# Side-chain changes in a minibinder against Holliday junction resolvase

The target, Holliday junction resolvase: MIKELLHSSWPNAHTQKKRASVILSEIMKFEFILSNTKQRKEMISSNDRLHFRKQANITKFLRQLAKLKASGSSVSYSPKKPCKVSVTVFSPTRRRLDPPNFYPTIKAILDGFTDAGIWTDDNHEIIKSLSFEYGGLSGIKSKYKLVIEIEEV

The starting minibinder, 89 residues: PETIDIEIDGKLSEEDQLKTVIYVLLGDVDVEVEDGIFSAIYRDDKDNLVSILLRYDEENGVYILKNIIENKNGKQRLITFRFTFEDLN

Structure prediction before any mutation:
Amino acid sequence: MIKELLHSSWPNAHTQKKRASVILSEIMKFEFILSNTKQRKEMISSNDRLHFRKQANITKFLRQLAKLKASGSSVSYSPKKPCKVSVTVFSPTRRRLDPPNFYPTIKAILDGFTDAGIWTDDNHEIIKSLSFEYGGLSGIKSKYKLVIEIEEV
Amino acid sequence: PETIDIEIDGKLSEEDQLKTVIYVLLGDVDVEVEDGIFSAIYRDDKDNLVSILLRYDEENGVYILKNIIENKNGKQRLITFRFTFEDLN
Repeated sequence: MIKELLHSSWPNAHTQKKRASVILSEIMKFEFILSNTKQRKEMISSNDRLHFRKQANITKFLRQLAKLKASGSSVSYSPKKPCKVSVTVFSPTRRRLDPPNFYPTIKAILDGFTDAGIWTDDNHEIIKSLSFEYGGLSGIKSKYKLVIEIEEV
Repeated sequence: PETIDIEIDGKLSEEDQLKTVIYVLLGDVDVEVEDGIFSAIYRDDKDNLVSILLRYDEENGVYILKNIIENKNGKQRLITFRFTFEDLN
């Protein structure tokens, strides 16, 4: 049935031919659900004043988690196949926040993506832009949700 | 971005024209059609959860075909095809 629909050479089709001009894009999406409480701190804000050992431990945790989530990816970005990265932050409460303040968390995650081979390097030749948006409430008690999308540009 | 041109028999119904686009881009997928929306959900040979959704975006005047592929670790690939039809001749 469907194969018959592909025959554009049917005798009377030349005056009723159409063309579908298709633009393809691909987005790779990762979701991180993380606590930012004193009892279970899994995120780093630029406003944090942490002892260097605690910040290093959180960074290592995030990097390892991101590497695990990104392992087995068949897509690899490079200077010849550049991308953009979009970060959407969902918060557990309506308290005011500035999503770019979570850049230290995102940097650790991007390092984990590098470890997993998502890109050859995370420099400006490959990642053309990094954006932050507020997405609303996470719907998860005491948890942030970070949605990270990678799209070829 | 990658661009693909698909030649369509304009004598086909609008539904069959859209099914042809789906066939060329994604293969022989058994889609359900309801209220102008084409959809399918299935597991592929690699145990990925695959979903397909085609609809018309009235705001931007284009058809949008989304293909979401999720592996068992929760990583998603979203492949979006945007297209319009153009009469030839």

The site centres on the target's strand residues K17 to F30. Binder strand 1 pairs with this stretch through target K18, A20, V22 and L24, while strand 6 pairs along its opposite edge. The binder's first helix lies against target I2 and L6.

All structures and outcomes here are computed predictions, untested by experiment. Each round is compared with the baseline, the best design so far, and changes carry forward only when they improve on it.

1. With D16V, computed binding goes down. Binder D16, in helix 1, only grazes target L5, yet the valine variant has no reliable bound arrangement. So light a contact explains little, though valine's β-branched side chain may suit the helix poorly.

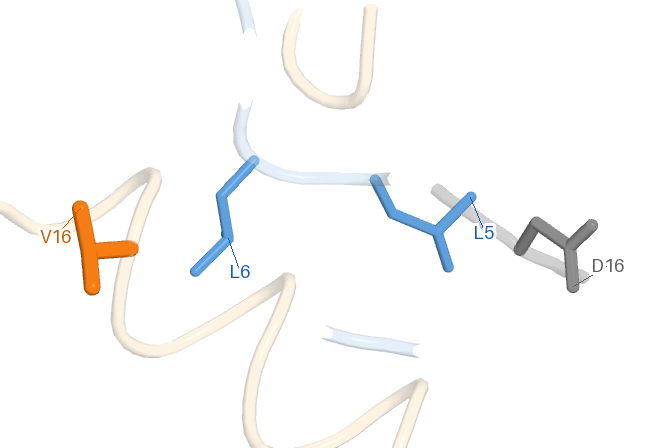
D16V overlaid on the baseline pose, with the old side chain gray, the new one orange, and target L5 and L6 blue. These views use one predicted model apiece and draw its polar contacts as dashes; some don't hold up in repeat predictions, and the text doesn't count them.

2. Y23M+L88Q lowers computed binding. In the baseline, binder Y23 in helix 1 rests against target I2 and L6, and loop residue L88 lies along target K17, K18 and R19. The variant cannot be placed with confidence. Lost nonpolar packing is a plausible cause, but neither change can be singled out.

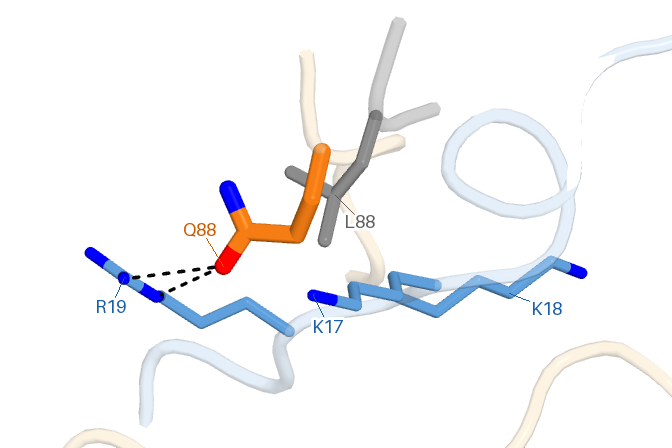
L88Q beside target K17, K18 and R19.

3. I8N+Y23F leaves computed binding about level. Strand 1 slips by two residues: the backbone at binder position 8 pairs with target Q16 instead of K18, and binder E2 and I4 shift likewise. Binder F23 makes no lasting target contact. The alternative pairing appears workable but brings no advantage.

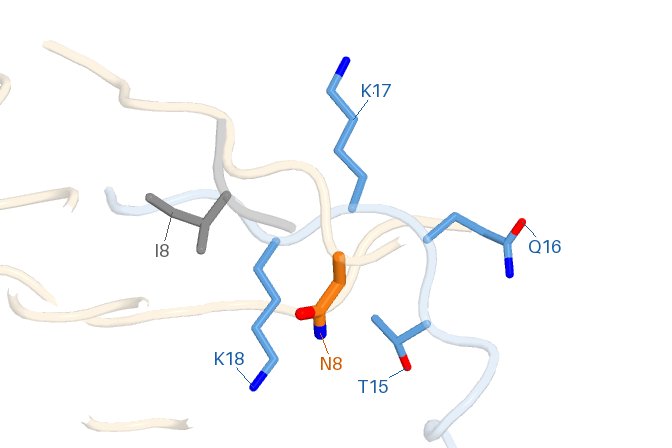
I8N near target T15 to K18, with the old binder overlaid on the new pose.

4. D16I sends computed binding sharply down. Aspartate's faint contact with target L5 again gives way to an uncertain complex. Both replacements at this helix position are β-branched and uncharged, so either their shape or the missing charge could be responsible.

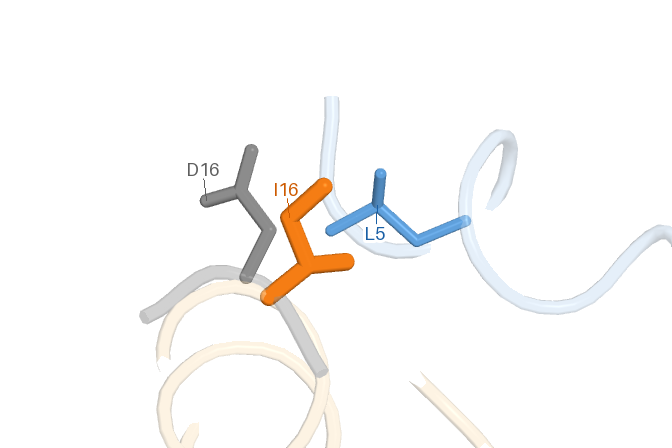
D16I overlaid on the baseline pose, near target L5.

5. With T3W, computed binding falls. Binder T3, in strand 1, just brushes target V22 and I23, and no dependable placement emerges with tryptophan. The bulky indole may be hard to accommodate beside the paired strands.

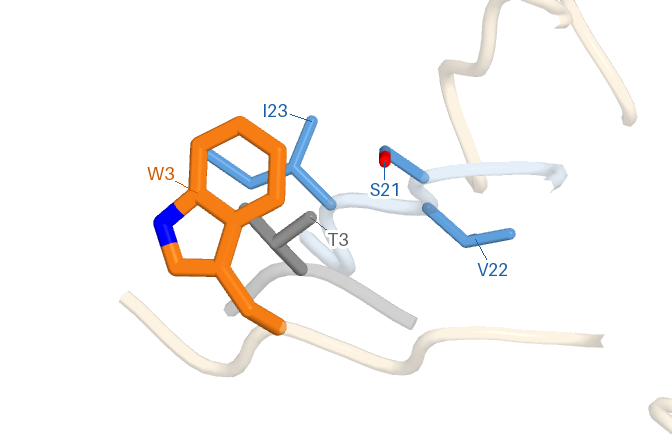
T3W beside target S21, V22 and I23.

6. L88K takes computed binding down. The binder's leucine packs along target K17 to R19 and shares a backbone hydrogen bond with K17, whereas the lysine variant's position is uncertain. Leucine probably suits the hydrocarbon stems of these basic residues, while lysine brings a repelling charge.

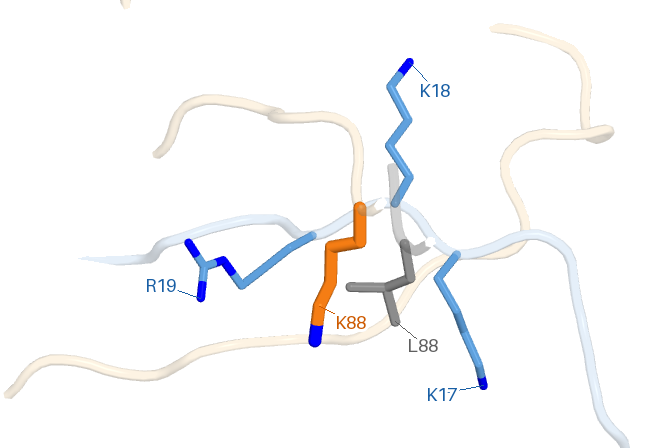
L88K beside target K17, K18 and R19.

7. Under E2Y+D9W, computed binding drops steeply. Both positions belong to strand 1, where E2 pairs with and packs against target L24, and D9 touches target W10. The variant yields no trustworthy complex. Added bulk or lost negative charge near a basic target strand could matter, but the two changes are not separated.

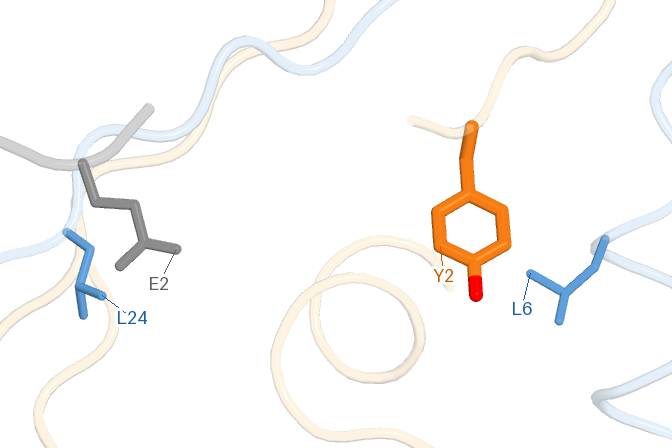
E2Y overlaid on the baseline pose, near target L6 and L24.

8. Q76W makes little difference to computed binding. This strand 6 position keeps its backbone hydrogen bond to target K29, and tryptophan adds packing against the same lysine. The extra contact gives no evident benefit, so the starting design remains the baseline.

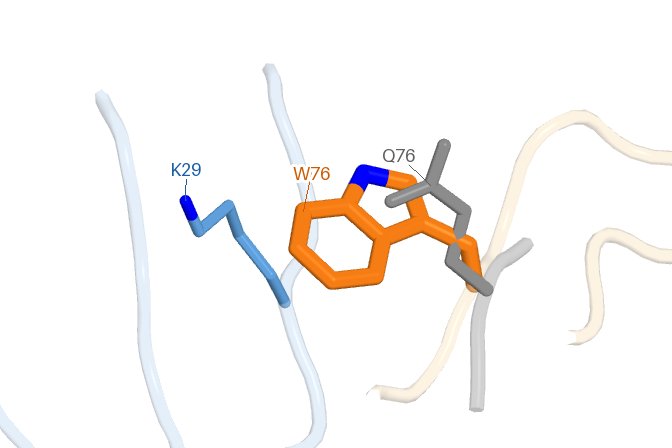
Q76W beside target K29.

9. With K11S+N73Y, computed binding goes up sharply. In one binder loop, K11 hydrogen-bonds to target N12 and packs against Q16, while serine only skims Q16. In another, N73 has no stable partner, while tyrosine reaches L68 and K69 in a target helix. The ring plausibly adds an anchor beyond the paired strands, although this round alone cannot apportion credit. Both changes enter the baseline.

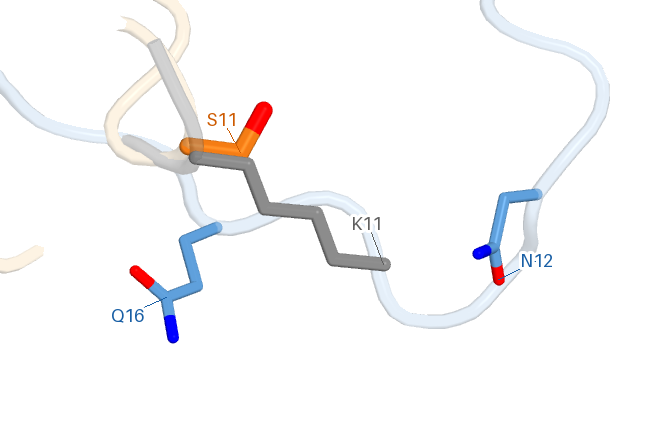
K11S beside target N12 and Q16.

10. L78Y brings a large fall in computed binding. In strand 6, tyrosine retains leucine's backbone bond to target I27 and its packing on K29, and adds packing on I27. However, binder Q76 loses its backbone bond to target K29, suggesting that the larger ring disturbs this end of the pairing.

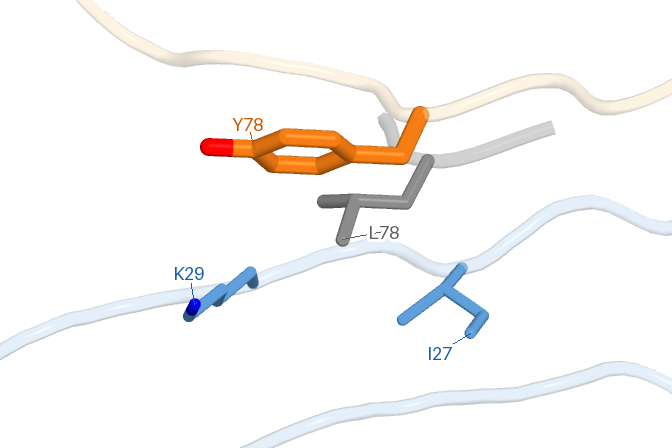
L78Y beside target I27 and K29.

11. After G10S, computed binding is essentially unchanged. Serine preserves this binder loop's backbone bond to target Q16, adds a hydrogen bond to that residue's backbone, and touches target Q16 and K18. Losing glycine's flexibility may offset these gains, and the baseline keeps G10.

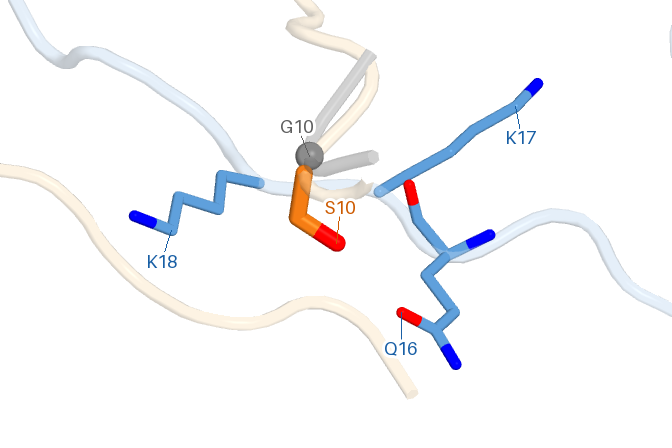
G10S beside target Q16, K17 and K18.

12. R82T raises computed binding. Both residues make the same backbone bond from strand 6 to target I23, so the contacts do not explain the gain. Threonine's preference for β-strands may help, as may removing a positive charge near a basic target. T82 joins the baseline.

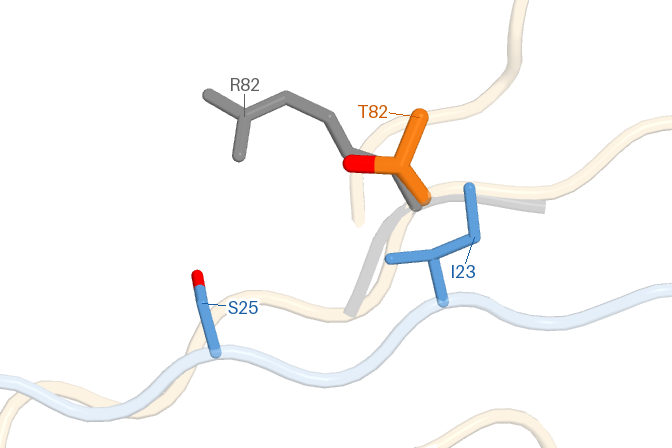
R82T beside target I23 and S25.

13. With T80A, computed binding goes far down. The backbone bond to target S25 survives, and binder L78 gains packing on target I27. However, binder Y73 leaves target L68 and K69, and binder Q76 loses its bond to target K29. Alanine favors strands less than threonine does, and may loosen strand 6 and the preceding loop.

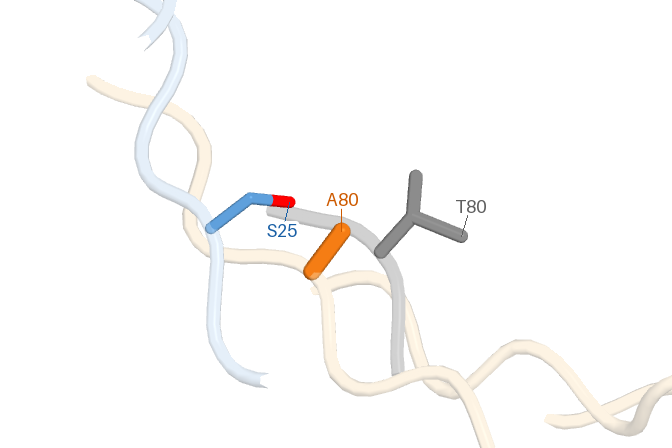
T80A beside target S25.

14. I79R holds computed binding roughly steady. In strand 6, isoleucine packs on target E26, and arginine reaches L24 too. Elsewhere the binder gains contacts with target I2, L5 and L6, while its L78 loses packing on target K29. These shifts may balance out, and the change is not kept.

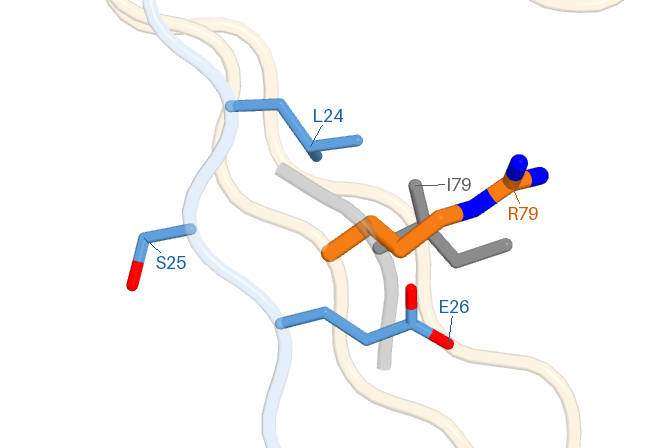
I79R beside target L24, S25 and E26.

15. Y73S cuts computed binding sharply. Serine loses the ring's packing on target L68 and K69, and nearby strand 6 loses contacts with target E26, M28 and K29, despite gains elsewhere. This single change supports the tyrosine as an anchor and a likely contributor in round 9.

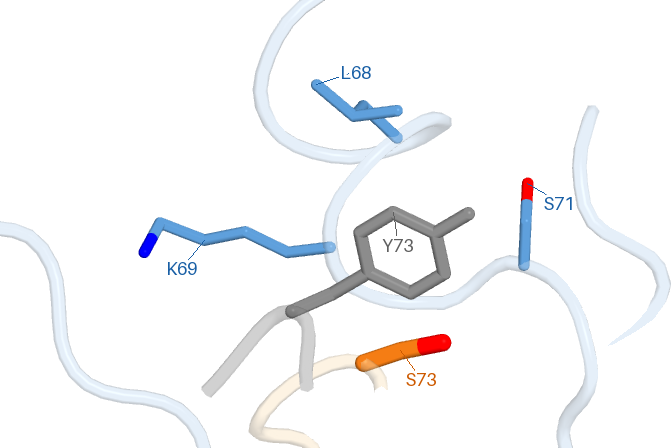
Y73S beside target L68, K69 and S71.

16. With D9N+D87N, computed binding declines. Binder position 9 in strand 1 stays in glancing contact around target Q16, as does position 87 in strand 6 with target K17 and K18. Farther away, packing on target K69 and E26 is lost. Removing two negative charges may weaken attraction to the basic strand, though either change could dominate.

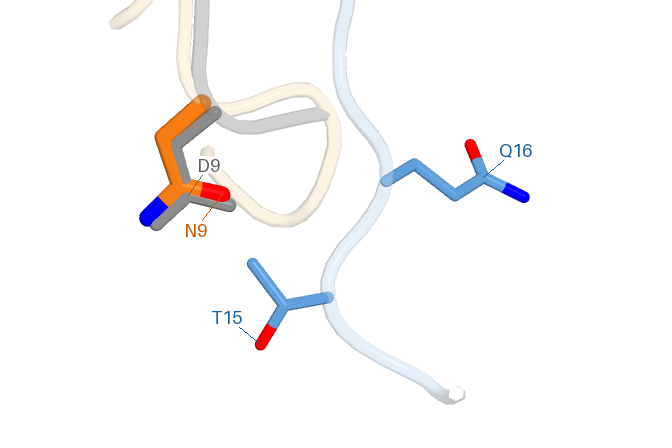
D9N beside target T15 and Q16.

17. K75A moves computed binding up. In strand 6, lysine packs on target M28 and F30 and hydrogen-bonds to target S73; alanine keeps only F30. Binder R77 loses packing on target E26, but binder N71 gains a hydrogen bond to the backbone of target K69. The small, neutral side chain may let this region settle against the target helix. A75 is carried forward.

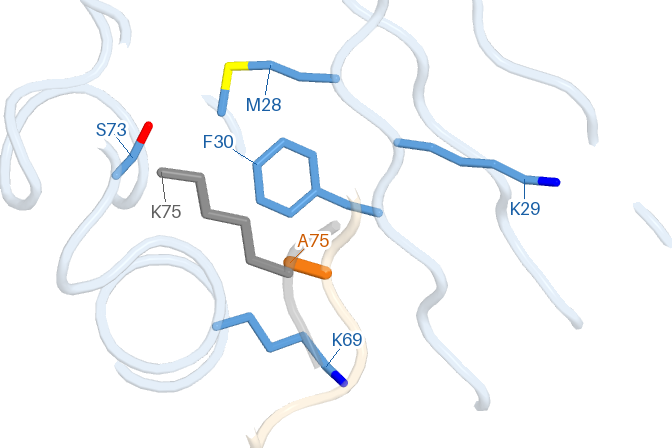
K75A among target M28, K29, F30, K69 and S73.

18. With I8V, computed binding stays much the same. Valine retains the strand 1 backbone bond to target K18 but loses isoleucine's packing there, suggesting that this packing contributes little. The baseline keeps I8.

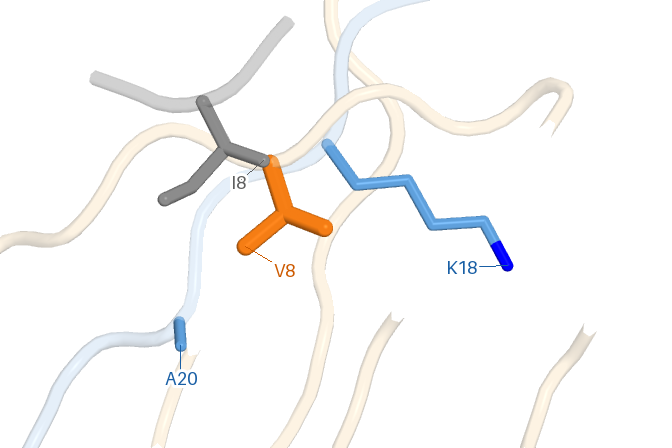
I8V beside target K18 and A20.

The best design overall carries K11S+N73Y+K75A+R82T. Its computed binding is far above that of the start, and its interface is predicted with confidence.

Its sequence: PETIDIEIDGSLSEEDQLKTVIYVLLGDVDVEVEDGIFSAIYRDDKDNLVSILLRYDEENGVYILKNIIENKYGAQRLITFTFTFEDLN

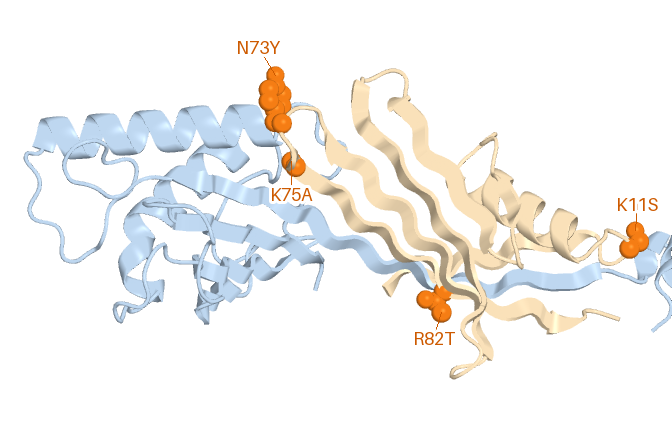
The final complex, with the target pale blue, the binder pale orange, and side chains that differ from the start as orange spheres.

The predictions favor a binder that pairs with both edges of the target's long strand, through binder positions 2, 4, 6, 8 and 10 on one side and the even positions from 76 to 88 on the other. Nonpolar binder residues I6, L25, F81, F83 and F85 cover target A20, V22 and L24. Binder E7, E86 and R77 form salt bridges with target K17, R19 and E26, respectively.

Among the binder side chains compared, the predictions prefer tyrosine at 73 against the target helix, small alanine at 75, strand-forming threonine at 80 and 82, and leucine at 78 and 88. They disfavor large aromatics at 3 and 78, β-branched nonpolar residues at 16, lysine at 88, and the paired replacements of acidic residues at 2 and 9 or 9 and 87. Extra contacts from positions 10, 76 or 79 bring no clear gain in computed binding.